How does a protein take hold of a site that is part strand and part loop? The target here, a DUF3710 domain-containing protein from Actinomycetota, offers strands that mix hydrophobic and polar side chains, along with terminal segments rich in glycine. A binder must cover the greasy patches while replacing the hydrogen bonds that polar groups make with water.

Target sequence: MKFGRGGRSQVEPEIVADSDEVELEDGDEVVDELDADVPAEFGDEVDWRADGPFDYEEVDLGTDVPRIDLDTLILTPWDGLNLQLQVDEQSRRVLAVTGVWAESGLEVVLFAAPGTAGMADELREEAIAEAAELSGTTEVTDGPFGPQIQRVLPQPGPTGEQLFHVSRVWFVEGPKWLLRGTLLGEAALPDAPESKAAPFVEFFRNLVVRRGNQPLVPGDRITMNLPEGAG

Starting nanobody (VHH): QWQLVESGGGLVQAGGSLRLSCTASGRTSSSGESGWYRQTAGNEREWVAFIDVFGLTEYADSVKGRFTISRDNAKNTVYLQMNSLKPEDTAVYYCARNWFDPRTGKNYPYWGQGTPVTVSS

Here is the predicted structure of the unmutated complex.
């Protein structure tokens, strides 16, 4: 399906009725990168946000690159990245942003977090439990933003067949906020070359969160502005 | 599940105008890239216009300057304003949206049922 002359859309027809995404059953013993190999002589924790994602007050956003400002989240997409917004019907606020490229996507969700660390660990535990409740499997591995969850979840296919879908989940804590990134599709396959994931990692690093002063309970979703549209 | 519903087609004389509408309905609310296609009997669907969720547009050369695509995100509706219509514009017009499902990681094409447009000389 073609939307634009210049390759504006890259969406292909649905191609897989029976996913060959592997069952990741390589034991549940994973090394927590943050704790297992921290060098003792430094005593410092790894700063998983050194190269992003950023808080709005940490950066001086120039005007030399195009950005999309959704109020609480500012995006810097690469040329041709398709942005898809999940909208709450009642409030008409944006709940999630998904960047789509070829057969892959990254879903981004923003949460309110406490001023102290720990929420990322709680959300990882919840995601692991949720996967188990759905008869899926998980593995915690070293990721670009700290521990990441590799998941395999069952899903019914278009004709009722049993399919399995893989994802890689990232959680990154910042000042009173937490970003969740969920990499999906071909880039998330366990045997995929990392070159497929790399553009999405860069997109996620370039996110800027404008938390503001809105009072929210930790764990609450932080919503974004819905663009008015036009044409 | 999503449904795309087109409306606004009909019979119009050459030189006239029509405005087509495409509204996404269903229990899911998602906003993304949208487009219009058209099809004449015995031919494949021809791309007409594109709009992204932010309002950036592109047009096929055959309609540029005569057709305008727009969207109202609050109504989840995409429009095609067709001016200076020619008999060659006679076709069934389909709106389309690609949906990447963040639960499955799969792309799904969505099509409306089509709305016929007839331009008489």
């Amino acid at each position: 399906m073609k939307f634009g002359r210049g390759g504006r859309s890259q969406v292909e027809p649905e191609i897989v009725a029976d996913s060959d995404e592997v069952e990741l059953e390589d034991g549940d013993e994973v090394v927590d990168e943050l704790d297992a190999d921290v060098p003792a002589e430094f005593g410092d924790e790894v700063d998983w946000r050194a190269d992003g994602p950023f808080d709005y007050e940490e950066v001086d956003l120039g005007t030399d690159v195009p950005r999309i400002d959704l109020d609480t989240l500012i995006l810097t997409p690469w040329d041709g990245l398709n942005l898809q917004l999940q909208v709450d019907e009642q409030s008409r606020r944006v709940l999630a942003v998904t960047g789509v490229w070829a057969e892959s996507g990254l879903e981004v969700v923003l949460f309110a977090a406490p001023g102290t660390a720990g929420m990322a660990d709680e959300l990882r535990e919840e995601a692991i439990a949720e996967a188990a409740e759905l008869s899926g499997t998980t593995e915690v591995t070293d990721g670009p933003f700290g521990p990441q969850i590799q998941r395999v979840l069952p899903q019914p296919g278009p004709t009722g067949e049993q399919l399995f879908h893989v994802s890689r989940v990232w959680f990154v804590e910042g000042p009173k906020w937490l970003l969740r990134g969920t990499l999906l599709g071909e880039a998330a396959l366990p045997d995929a070359p990392e070159s497929k994931a790399a553009p999405f990692v860069e997109f996620f690093r370039n996110l800027v969160v404008r938390r503001g002063n809105q009072p929210l309970v930790p764990g609450d979703r932080i919503t974004m502005n819905l663009p008015e549209g036009a044409g | 599940q999503w449904q795309l519903v087109e409306s606004g087609g009909g019979l119009v004389q050459a030189g006239g105008s029509l405005r087509l509408s495409c509204t996404a309905s269903g229990r899911t609310s998602s906003s993304g890239e949208s487009g219009w296609y058209r099809q004449t009997a015995g031919n494949e669907r021809e791309w007409v216009a594109f709009i992204d969720v932010f309002g950036l547009t592109e047009y096929a050369d055959s309609v540029k300057g005569r057709f305008t695509i727009s969207r109202d995100n609050a109504k989840n509706t995409v429009y095609l304003q067709m001016n200076s219509l020619k008999p060659e514009d006679t076709a069934v017009y389909y709106c389309a949206r690609n949906w990447f499902d963040p639960r499955t990681g799969k792309n799904y094409p969505y099509w409306g049922q089509g709305t016929p447009v007839t331009v008489s000389s």

Every structure and binding outcome here is computed, and none is measured in an experiment. Numbering runs sequentially along each chain, not by an antibody scheme. Substitutions are always in the binder, and each design is built from and compared with the reference, the best design so far.

## Design 1

Would the starting nanobody lose grip with E33->L and F54->I?

Result: Yes, its predicted grip loosens greatly. In the reference, binder E33 rests against target N82, and binder F54 nestles among target I68, L83 and P227. The variant cannot be placed reliably. Isoleucine may fill that hydrophobic patch less well than a broad ring, but either substitution could be responsible.

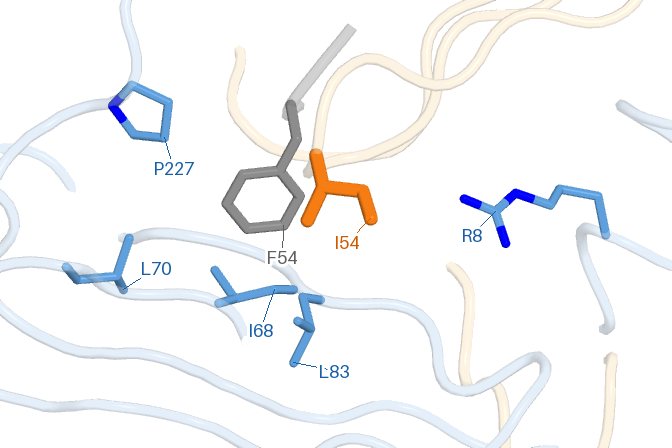
F54->I laid onto the reference pose near target I68, L83 and P227, with the old side chain gray, the new one orange and target residues blue. Throughout, dashed lines are the polar contacts of just the one model drawn; some don't hold up in repeat predictions, and the text doesn't count them.

## Design 2

Do F50->Y and D52->G improve binding?

Result: No, the prediction is a regression. Tyrosine keeps the old ring's contact with target F3 but not with target R8, and glycine gives up the aspartate's salt bridge to that arginine. Binder E58 gains a bridge to target R5, apparently without making up the difference.

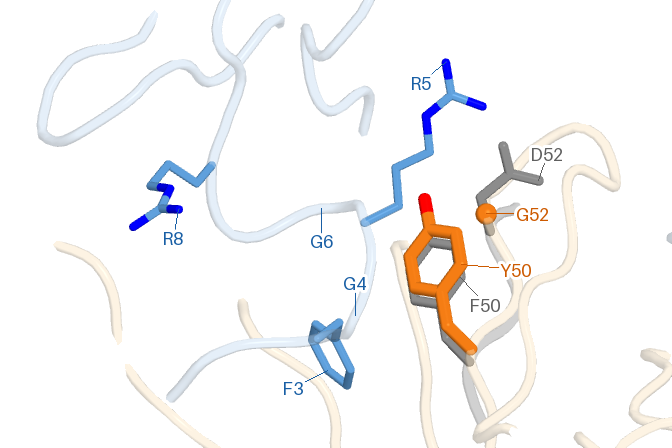
F50->Y and D52->G beside target F3, R5 and R8.

## Design 3

Should we avoid S34->V with K106->S?

Result: Yes, predicted binding drops sharply. Binder S34 grazes target F3 and binder K106 lies against target H165, while neither replacement holds a lasting contact. The nanobody shifts and loses its salt bridge to target R8, so the cost may extend beyond the substituted positions.

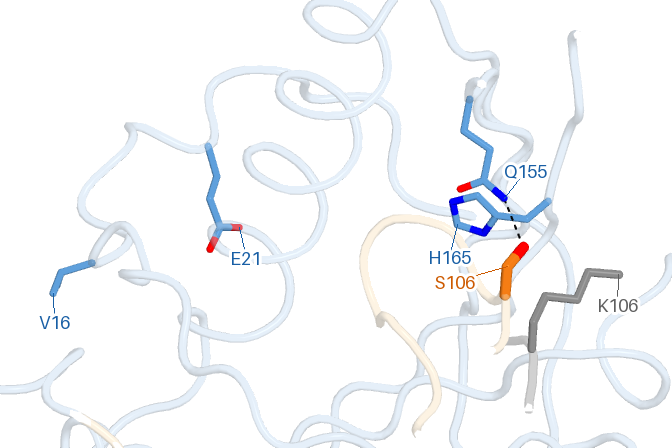
K106->S with target V16, E21, Q155 and H165.

## Design 4

Would S31->L with L56->G loosen the grip?

Result: No, the predicted grip tightens. Like serine, binder L31 in CDR1 pairs its backbone with target L85, but its side chain also covers target L85 and V87. Burying hydrophobic surface beside a hydrogen bond plausibly helps, although the substitutions are not tested separately. Binder G56 gives up leucine's contact with target R8, and binder D52 loses its bridge there, so that bridge appears dispensable. Both substitutions enter the reference.

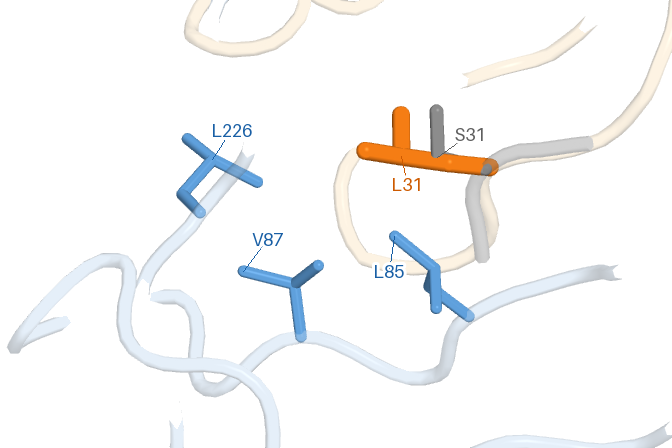
S31->L beside target L85, V87 and L226.

## Design 5

Is P102->R with Y110->A an improvement?

Result: No, a large regression is predicted. Binder P102 sits against target E107, and binder Y110 brushes target M1. Neither replacement engages the target, and the pose moves. We might expect arginine to pair with the glutamate, but no steady bridge appears; perhaps proline's rigidity or tyrosine's bulk helps shape CDR3.

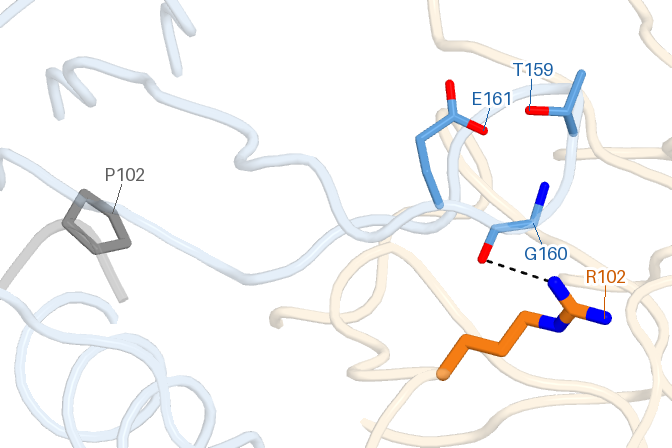
P102->R near target T159, G160 and E161, with the old binder laid onto the new pose.

## Design 6

Should S29->M with N98->V be avoided?

Result: Yes, computed binding falls steeply. In the reference, binder S29 hydrogen-bonds to target Q86 and V87, and binder N98 to the backbone of target M1. Nonpolar replacements cannot supply the side-chain bonds among these, which may explain the loss, but the variant's placement is too uncertain to inspect.

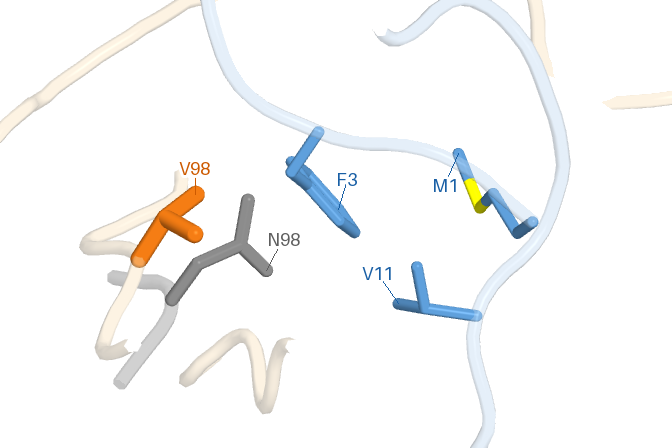
N98->V with target M1, F3 and V11.

## Design 7

If we made R103->K and Y110->R, would the nanobody lose grip?

Result: Yes, its modelled grip is far looser. Lysine preserves the backbone hydrogen bond from binder position 103 to target H165. Binder R110 loses tyrosine's faint touch on target M1, and binder A96 and N98 stop resting on that methionine too. Both designs replacing Y110 fare badly, suggesting a supporting role for its ring, though neither isolates it.

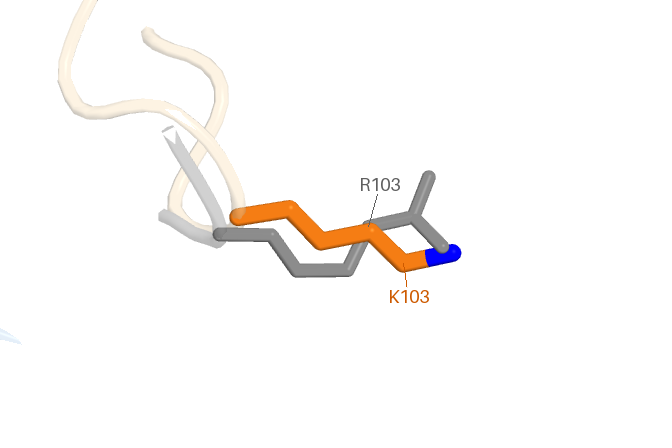
R103->K, with no target residue close enough to draw.

## Design 8

Do L31->S and E33->I make a better binder?

Result: No, they bring a large predicted regression. Serine loses leucine's hold on target L85 and V87 and only skims target Q84 and T98. Isoleucine loses glutamate's contacts with target F3 and N82, and the nanobody docks differently. Since the starting design pairs with the strand using S31, serine alone seems unlikely to explain the move.

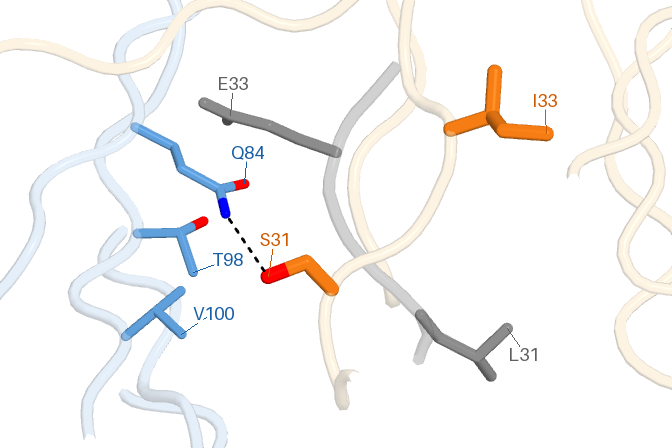
L31->S and E33->I near target Q84, T98 and V100, with the old binder laid onto the new pose.

## Design 9

Is E33->P with P109->D a pair to avoid?

Result: No, it boosts predicted binding. Binder P33 keeps glutamate's contact with target N82 but leaves target F3. Binder D109 now leans on that phenylalanine, whereas the old proline only grazed target M1. Binder W47 also moves from target G4 to G6 and G7. Proline may steady CDR1 beside the strand, but the credit cannot be divided. Both substitutions join the reference.

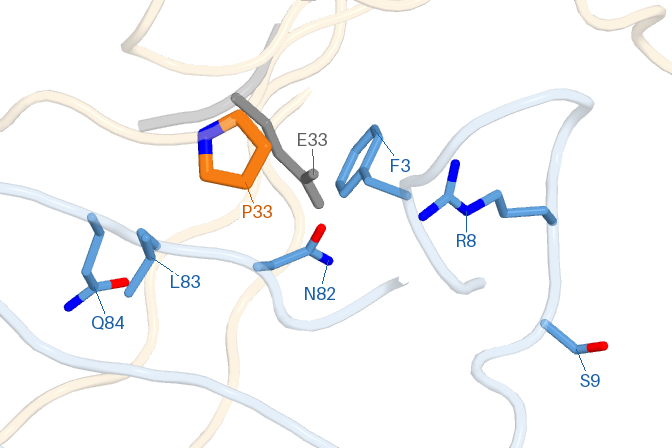
E33->P with target F3, N82, L83 and Q84.

## Design 10

Would S29->F with N107->L weaken the hold?

Result: Yes, the predicted hold loosens. Binder S29 bonds through its backbone to target Q86 and V87, while phenylalanine finds no stable partner in a different docking arrangement. Binder position 107 trades light touches on target V100 and E103 for contact with target L226. That hydrophobic contact seems insufficient to repay the lost strand pairing.

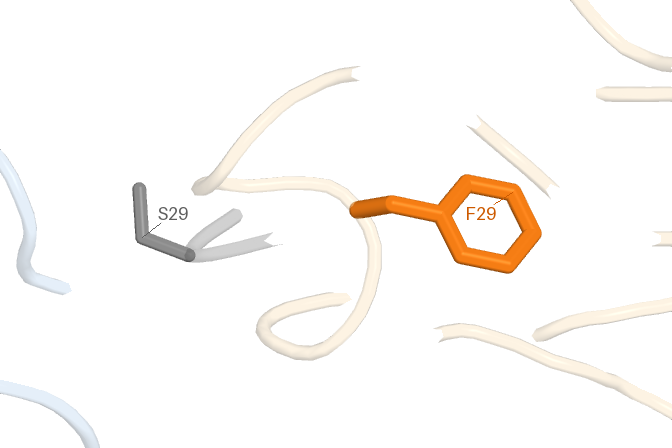
S29->F, with the old binder laid onto the new pose and no target residue close enough to draw.

## Design 11

Does L31->F with E58->D improve binding?

Result: No, the computed regression is large. The pose shifts, and binder position 31 leaves target L85 and V87 for target L184. The shorter acid at binder position 58 pairs with target R93 instead of R5. Both substitutions preserve chemical character, so shape or reach may be what matters.

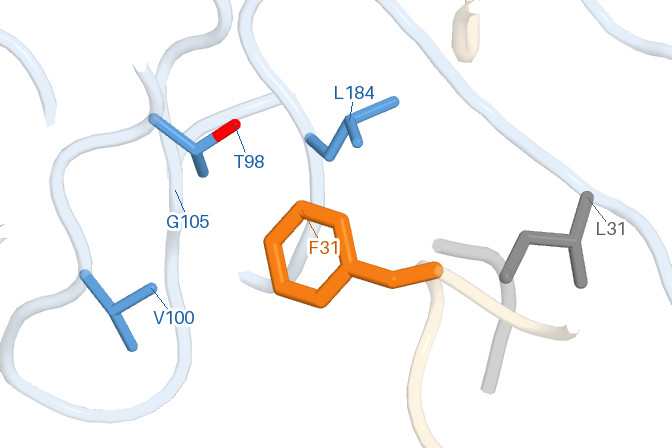
L31->F near target T98, V100 and L184, with the old binder laid onto the new pose.

## Design 12

Should we steer clear of S29->F with G55->I?

Result: Yes, predicted binding drops greatly. This time phenylalanine keeps serine's backbone pairing with target V87, though not the bond to target Q86. Binder G55 skims target G229 through G231, whereas isoleucine grazes target R5 and D79 in a shifted pose. Binder N73 loses its bonds to target R92 and E228. Added bulk at either position may disturb the fit.

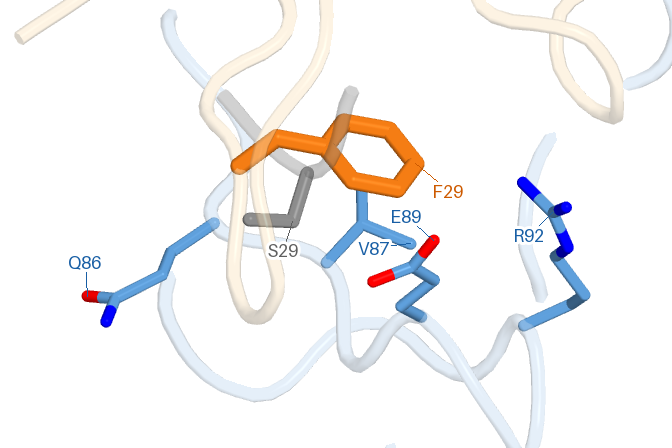
S29->F beside target Q86, V87, E89 and R92.

## Design 13

Would R97->M and F100->Y cost any grip?

Result: No, the predicted grip stays about the same. Either side chain at binder position 97 merely brushes target F3. Binder Y100 keeps the ring against target V100, S104, G105 and L184 and adds a hydrogen bond to the G105 backbone. That bond may only repay the cost of taking a hydroxyl out of water. The reference is unchanged.

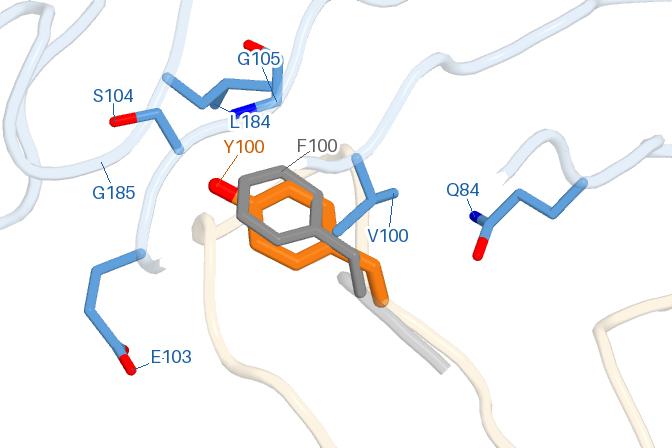
F100->Y among target V100, S104, G105 and L184.

## Design 14

Is F50->T with R103->Q an improvement?

Result: No, predicted binding is about level. Binder position 50 trades target G4 and R5 for F3, and binder E58 loses its salt bridge to target R5. Binder Q103 retains the bond to target H165, as we might expect for a bond made by the backbone. Neither substitution is carried forward.

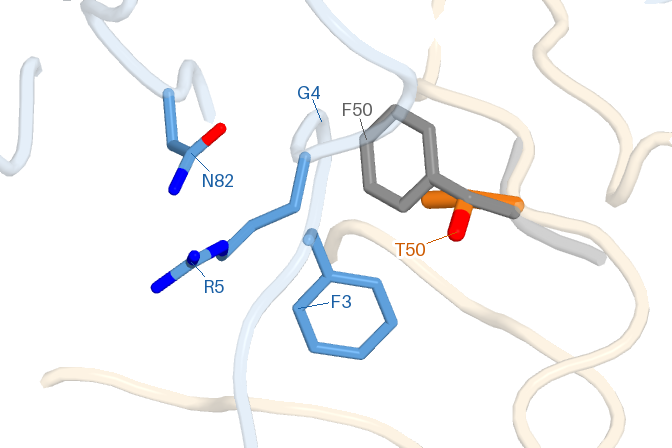
F50->T with target F3, G4, R5 and N82.

## Design 15

Should L31->S with F54->Q be avoided?

Result: Yes, modelled binding drops. The nanobody sits differently, and serine keeps none of leucine's contacts with target L85 and V87. Glutamine leaves the ring's place among target I68, L83 and P227 to hydrogen-bond with target R151 and T182. These polar contacts seem a poor exchange for hydrophobic burial.

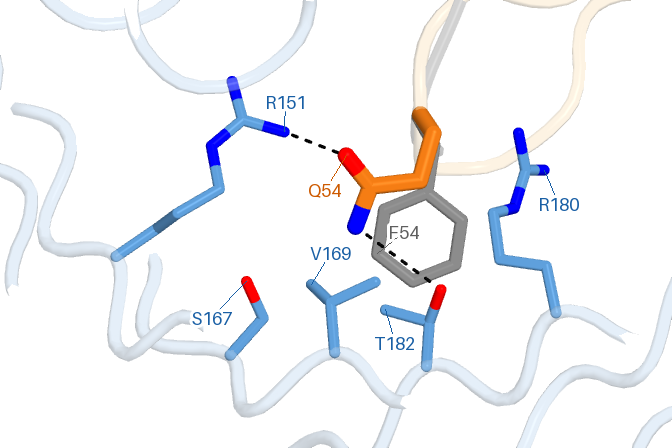
F54->Q near target R151, R180 and T182, with the old binder laid onto the new pose.

## Design 16

Would the nanobody lose grip with W99->N and D109->I?

Result: Yes, its expected grip loosens. Binder W99 spreads over target Q84 and L85, while asparagine hardly reaches Q84. Binder I109 keeps aspartate's contact with target F3 and adds target M1. Losing tryptophan's broad surface is a plausible cause, though losing the aspartate could also matter.

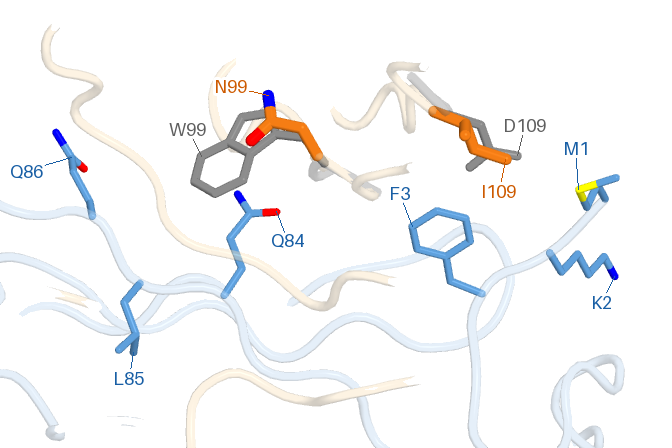
D109->I and W99->N with target M1, F3, Q84 and L85.

## Design 17

Do S29->F and W99->V improve on the reference?

Result: No, the prediction is a large regression. In a different pose, binder position 29 abandons target Q86 and V87 for the patch around target V100, G105 and L184, which binder F100 occupies in the reference. Binder V99 keeps tryptophan's contact with target Q84 but not L85. The new ring may compete for that patch at the expense of strand pairing.

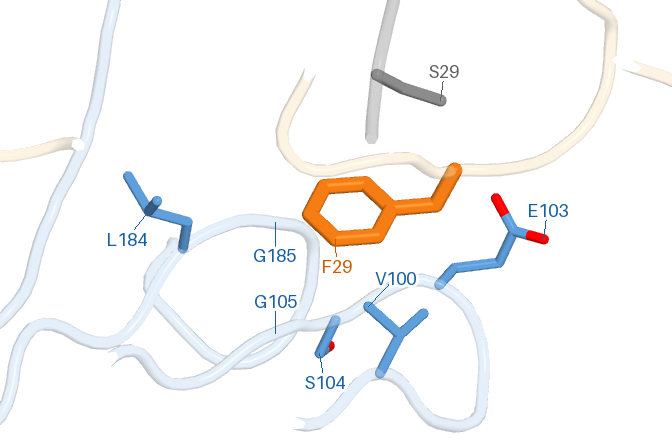
S29->F among target V100, E103, G105 and L184, with the old binder laid onto the new pose.

## What does this target want?

The best design overall is design 9, which carries S31->L, E33->P, L56->G and P109->D. It is predicted to bind far better than the start, and its interface is modelled with confidence.

Final sequence: QWQLVESGGGLVQAGGSLRLSCTASGRTSSLGPSGWYRQTAGNEREWVAFIDVFGGTEYADSVKGRFTISRDNAKNTVYLQMNSLKPEDTAVYYCARNWFDPRTGKNYDYWGQGTPVTVSS

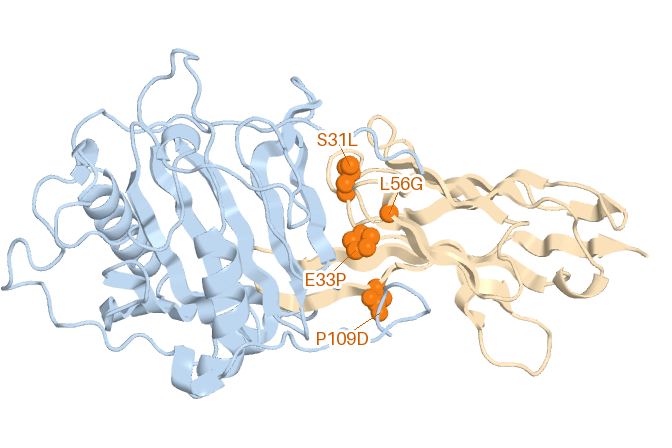
The whole final complex, with the target pale blue, the binder pale orange and side chains that differ from the start as orange spheres.

The predictions favor a CDR1 whose backbone pairs with target L85 and V87. In the binder, that goes with a small serine at 29, a leucine at 31 to cover the strand, and a proline at 33 beside target N82.

They also favor aromatic side chains around this pairing: binder F54 against target I68, L83 and P227, binder W99 over target Q84 and L85, and phenylalanine or tyrosine at binder position 100 against target V100 and L184. The target's ends are held too, its N terminus by binder Y37, W47, E58, D109 and W111, and its C terminus by binder R71 and N73. Binder positions 50 and 103 appear more forgiving, accepting threonine and glutamine together.

What should we avoid in the binder? The predictions disfavor bulk at 29, serine or phenylalanine at 31, leucine or isoleucine at 33, and loss of the rings at 54, 99 and 110. Because every substitution comes with a partner, each of these preferences is an inference. Together they favor covering hydrophobic surface while keeping the strand pairing and the overall pose in place.